The starting design is an 86-residue helical minibinder, and the modelling finds no settled place for it on its target, a bacterial histidine triad nucleotide-binding protein.

Target sequence: MTESEDCLFCRIRDGEIPGEFVHRDDKAFAIRDISPRAPVHILIIPTEHIPSVGEITDAQLPVMGTLTGIANRLAKSEGISESGYRLAINNGPDAHMTVPHLHMHLIGGRSLGAEG

Starting binder: NRGYDEAIRLLRQAERSRDPDEIERLLRRLRRVIETLDNILLDMVLFIIEPLFRRYKAERTAKAFRLLMNSIRFLRRQVEKMRRAQ

Predicted starting complex, target first:
């Protein structure tokens, strides 16, 4: 059972657990992944607690554009727009989704391996 | 599950402690227990709690202590959830 009180990303959003913020607004925030898989590894997270991309409602769908827009701006500021980056959203246990709060990975800064 | 029960006991002890040396000993034991249980919980210990403890030990501020304790309490709640799911 996941509630916003028991959510790591909600507690980071609220300042109860520290995070390394690289973006913050009323719709989304972005933090560096604490265990990065690449030189640039940023998590882009809606402020609203949406449990997973698989549970997103039609009313919530516009948030996906917001996350993508933030990802592209961060890729530019991190210097990886030209070299390339990966956007990934994990859903479910086979994809190893670890925190049950929708988050998009922005990964780059080196040559990346295969997706699966 | 004995590992989850031991992790919870250690976390409760750390939450009640004011002694940095006691907290350090408890966190070392916690790491050994949790590394046998779950990689997500281990990531929280290695990359959130241990760095916050090192910051608290270096700074000795009320803010650093509060952040450490909030993170320890959060980890205990996650361990409790995982125990119930076993």

All structures and effects on binding here are computed rather than measured, so any of them may be mistaken.

The first candidate, L67V in binder helix 4, is a poorer predicted binder than the start. Valine is shorter than leucine and less suited to a helix, but neither version docks reliably, so no contact explains the result. The start remains the working design.

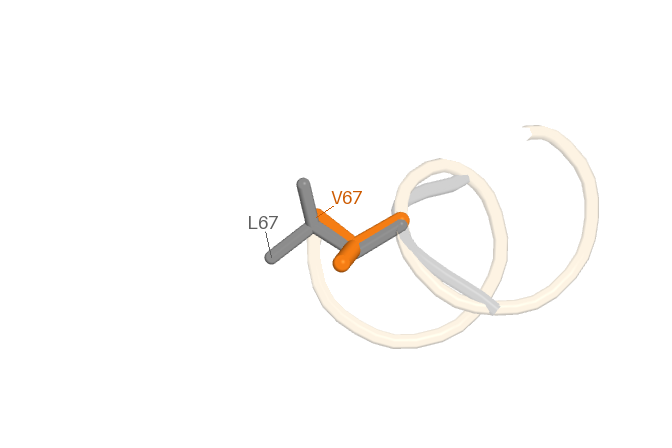
L67V, with no target residue near enough to draw; close-ups show the old side chain in gray, the new in orange and target residues in blue. Each close-up shows one of several predicted models, with close polar atoms joined by dashes; only those that persist from model to model count as bonds in the text.

Q13A, in helix 1, is predicted to bind far more tightly and becomes the working design. The binder now takes a defined position, although A13 makes no lasting contact with the target. The effect is presumably indirect, perhaps through alanine's strong preference for a helix.

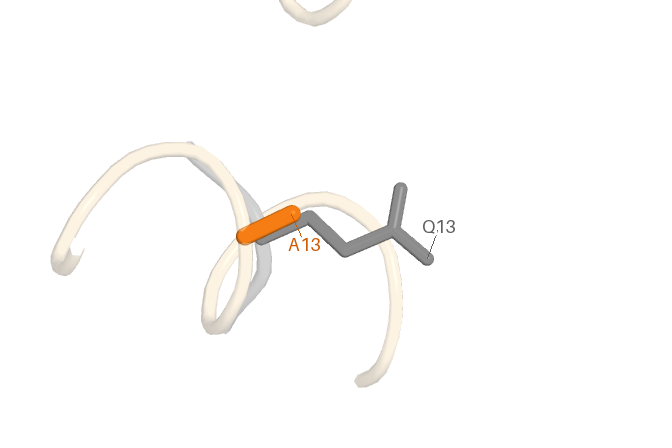
Q13A, with no target residue in drawing range.

R28A, in helix 2, is predicted to be neutral. Neither arginine nor alanine engages the target steadily, which fits the indifference to losing this positive charge. The working design is unchanged.

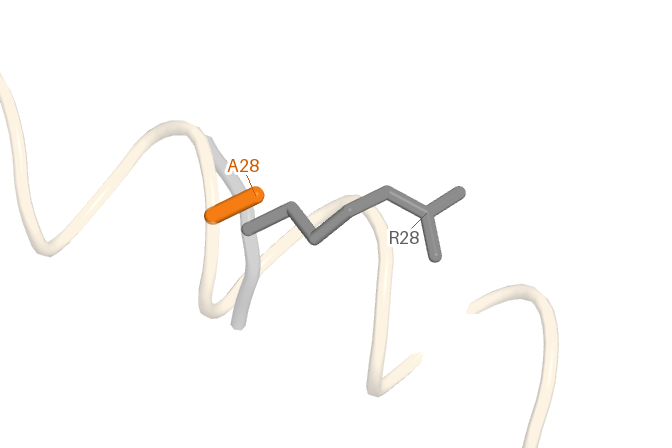
R28A, with no target residue close enough to show.

S71M, in helix 4, gives a much poorer predicted binder. The small serine grazes target I17 and P18, whereas with methionine the binder has no reliable placement. There may be too little room against this loop for a long side chain, and S71 stays.

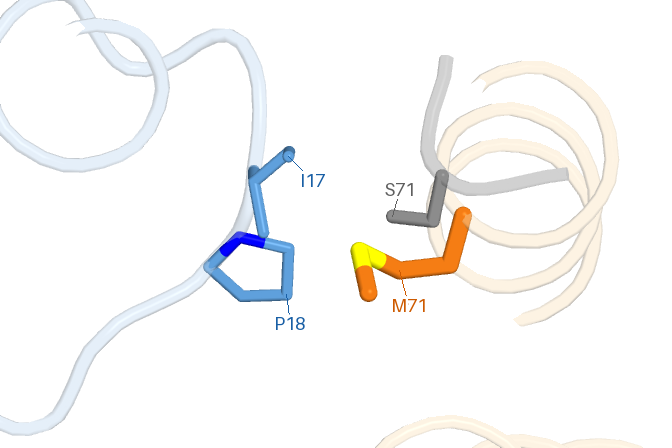
S71M beside target I17 and P18.

With L52R, in helix 3, the binder is predicted to bind far more weakly. Leucine rests against target P18, and arginine leaves the docking uncertain. A long, charged side chain is probably a poor partner for the nonpolar proline ring. The substitution is dropped.

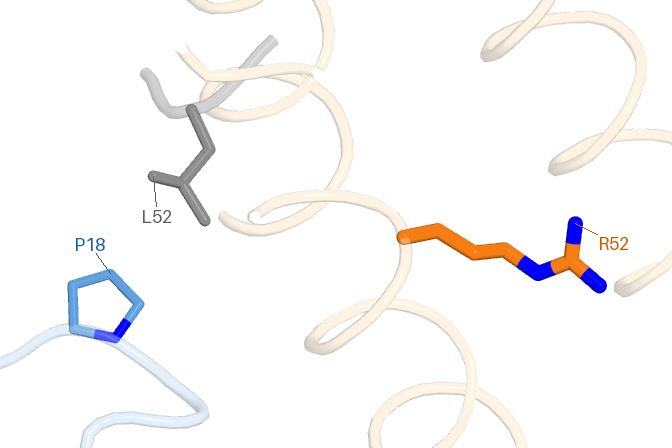
L52R laid onto the earlier pose, with target P18.

The next candidate combines R28A, I40G and A64N, and is a better predicted binder. In helix 3, I40 lay against target T98, which glycine only brushes. Positions 28 and 64, the latter in helix 4, have no steady target contact before or after. Elsewhere, binder M44 gains packing against target L8 and V99, and binder V45 against L8.

Removing the isoleucine may let helix 3 settle onto this hydrophobic patch. However, only R28A has been tried alone, with no clear effect, so no single substitution can take the credit. All three enter the working design.

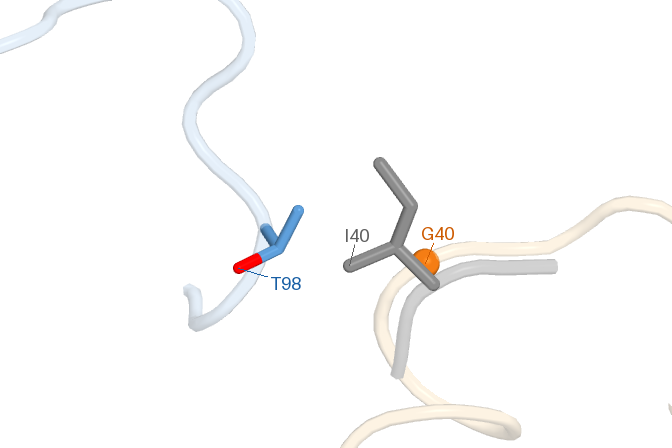
I40G next to target T98.

Q78K, in helix 4, is predicted to be strongly deleterious and is discarded. Glutamine hydrogen-bonds to target D6. Lysine might seem a natural partner for an aspartate, yet the candidate has no dependable pose, suggesting that the amide's geometry matters more here than an opposite charge.

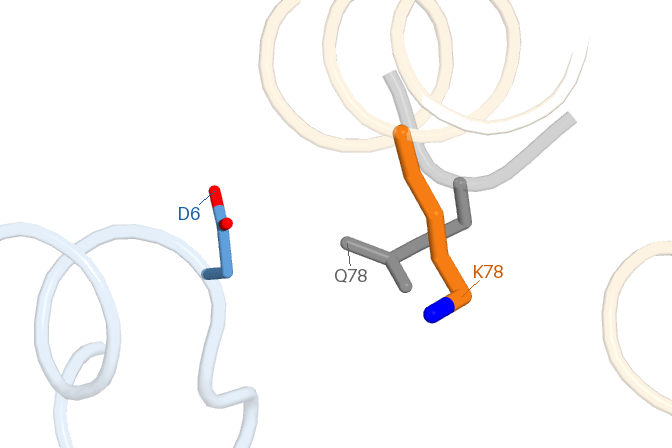
Q78K with target D6.

L41F, in helix 3, is predicted to bind more weakly. Leucine lightly touches target L8, T98 and V99, while phenylalanine presses more fully on T98 and V99. Other packing is lost, however: binder M44 on target V99, V45 on target L8, and F47 on target S35. The ring seems to make its own contact at its neighbours' expense, so L41 stays.

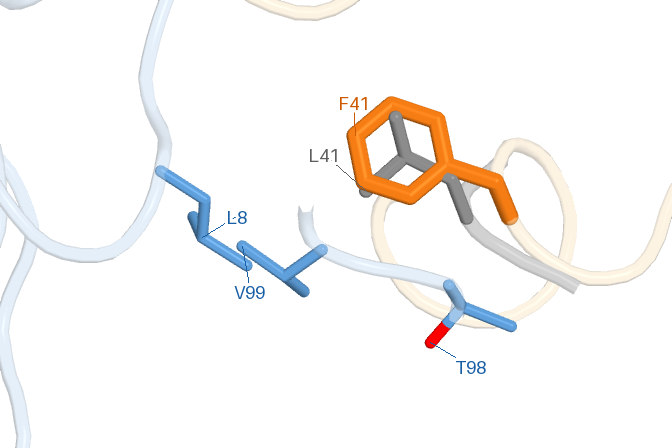
L41F among target L8, T98 and V99.

R77T, in helix 4, leaves predicted binding about the same. Arginine sits close to the like charge of target R11, and threonine has no steady target contact. Removing the apparent repulsion brings no clear gain, perhaps because a flexible arginine pays little for it. The working design keeps R77.

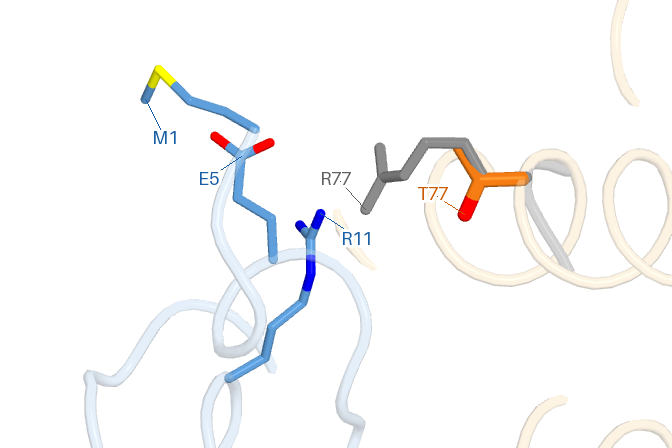
R77T with target M1, E5 and R11.

L41T makes a much poorer predicted binder. In place of leucine's light contacts, threonine forms a hydrogen bond to the backbone of target T98. Meanwhile binder V45, F47 and I48 lose their packing on target L8, I34 and I17, respectively. As with phenylalanine, a local gain appears to be outweighed by losses along helix 3, and leucine is retained.

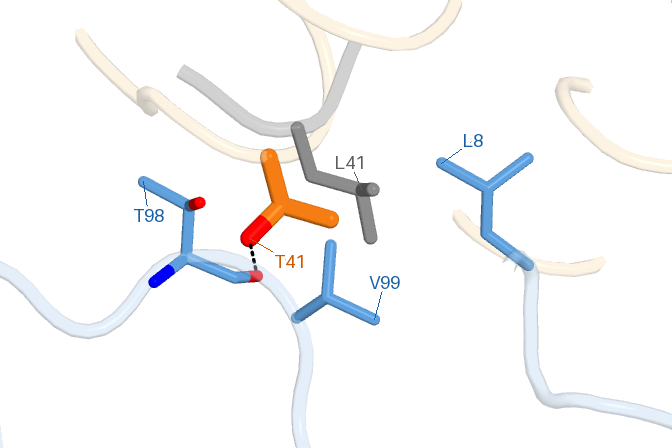
L41T among target L8, T98 and V99.

L52E is predicted to be deleterious. Glutamate lies against target P18 just as leucine does, so the contacts alone do not explain the decline. Placing a charge against a nonpolar ring may be costly, a reading that also fits the arginine tried here. The candidate is set aside.

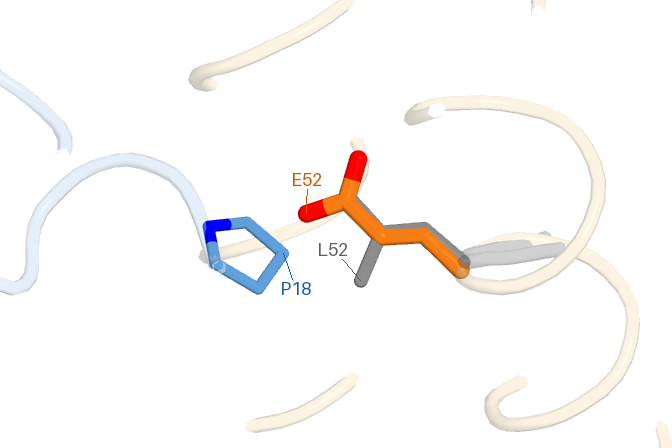
L52E beside target P18.

Q78Y is predicted to bind much more weakly. The glutamine that hydrogen-bonds to target D6 gives way to a bulky aromatic side chain, and the binder can no longer be placed with confidence. Both tyrosine and lysine can donate hydrogen bonds, so the position seems to need glutamine's particular size and shape. Q78 stays.

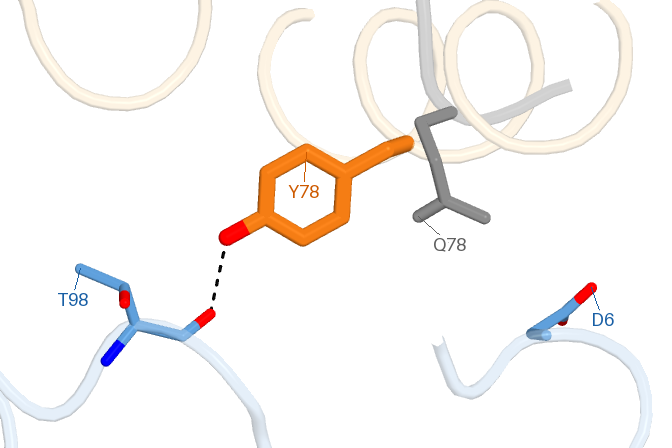
Q78Y with target D6 and T98.

F47S, in helix 3, is predicted to be beneficial. Phenylalanine packs against target I34 and S35, whereas serine only skims I34. Reduced contact does not by itself explain a gain, though the large ring may have been an awkward fit against this loop. S47 is carried forward.

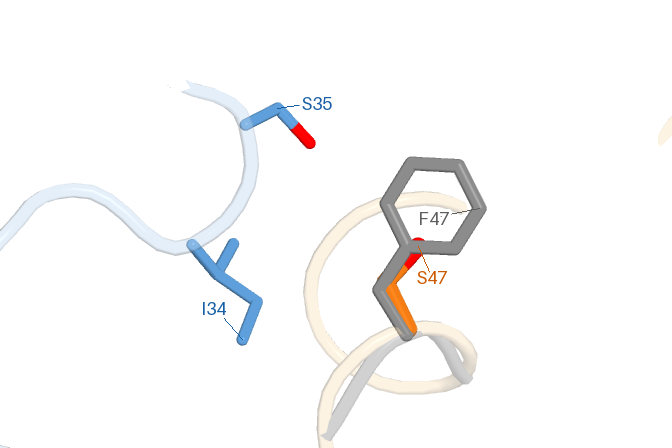
F47S beside target I34 and S35.

L52A yields a better predicted binder and joins the working design. Alanine makes only glancing contact with target P18, where leucine packed, and binder I48 loses its packing on target I17. Again the contacts offer no direct explanation. Together with the arginine and glutamate results, obtained on earlier working designs, this suggests that a small, uncharged side chain suits the space beside the proline.

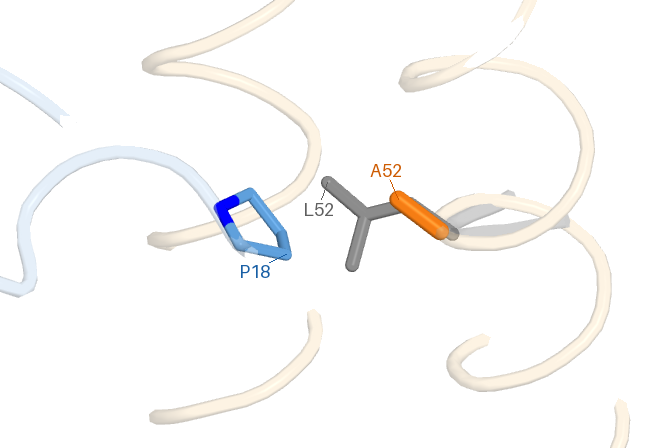
L52A beside target P18.

S47A is predicted to be neutral. In the current working design serine packs against target I34, and alanine does the same, while binder I48 regains its contact with target I17. The serine hydroxyl therefore looks dispensable, but without a clear gain S47 remains.

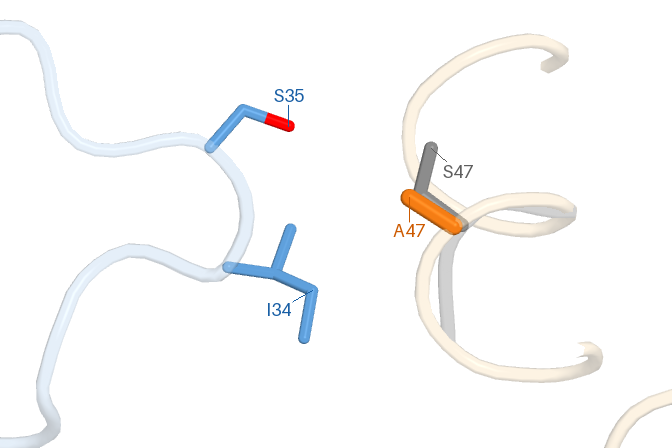
S47A with target I34 and S35.

S47T is predicted to bind about as tightly as the working design and is not adopted. Threonine preserves the contact with target I34, although binder I48 loses its packing on target P18. Serine, alanine and threonine appear roughly interchangeable here, which points to size as more important than polarity.

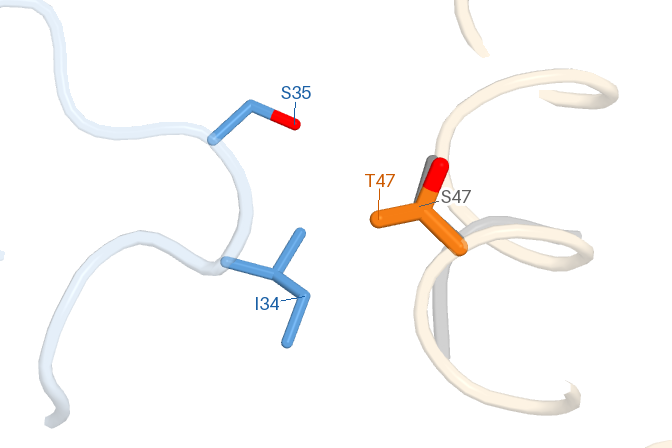
S47T with target I34 and S35.

The best design overall carries Q13A, R28A, I40G, F47S, L52A and A64N. It is a far better predicted binder than the start, and its interface is modelled with confidence.

Final binder: NRGYDEAIRLLRAAERSRDPDEIERLLARLRRVIETLDNGLLDMVLSIIEPAFRRYKAERTAKNFRLLMNSIRFLRRQVEKMRRAQ

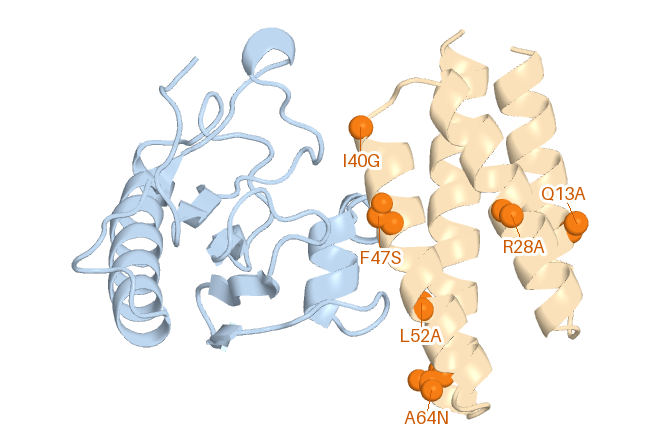
The whole final complex, with the target in pale blue, the binder in pale orange and side chains that differ from the start as orange spheres.

Against this target, the predictions favor a largely hydrophobic face built from binder helices 3 and 4. On helix 3, M44, V45 and I48 gather around target L8, with M44 also reaching target V99 and I48 reaching target P18. On helix 4, the aromatic F74 lies against target D6, C7, L8, R11 and I17, and L67 rests on target E16 and P18. Polar contacts complete the site: binder N70 hydrogen-bonds to the backbone of target E16, and binder K81 forms a salt bridge with target D6. These roles are read from the final model, as none was probed by substitution in a well-docked design.

Around that face, the predictions favor small side chains at binder positions 47, 52 and 71, leucine at 41 and glutamine at 78, even though the glutamine's earlier hydrogen bond is not among the final contacts. Alanine at 13 is favored without steady target contact, while glycine at 40 is supported only as part of a combination. The predictions disfavor charge at 52, bulk at 47 or 71, lysine or tyrosine at 78, and substitutions at 41 that gain a local contact while giving up packing along helix 3.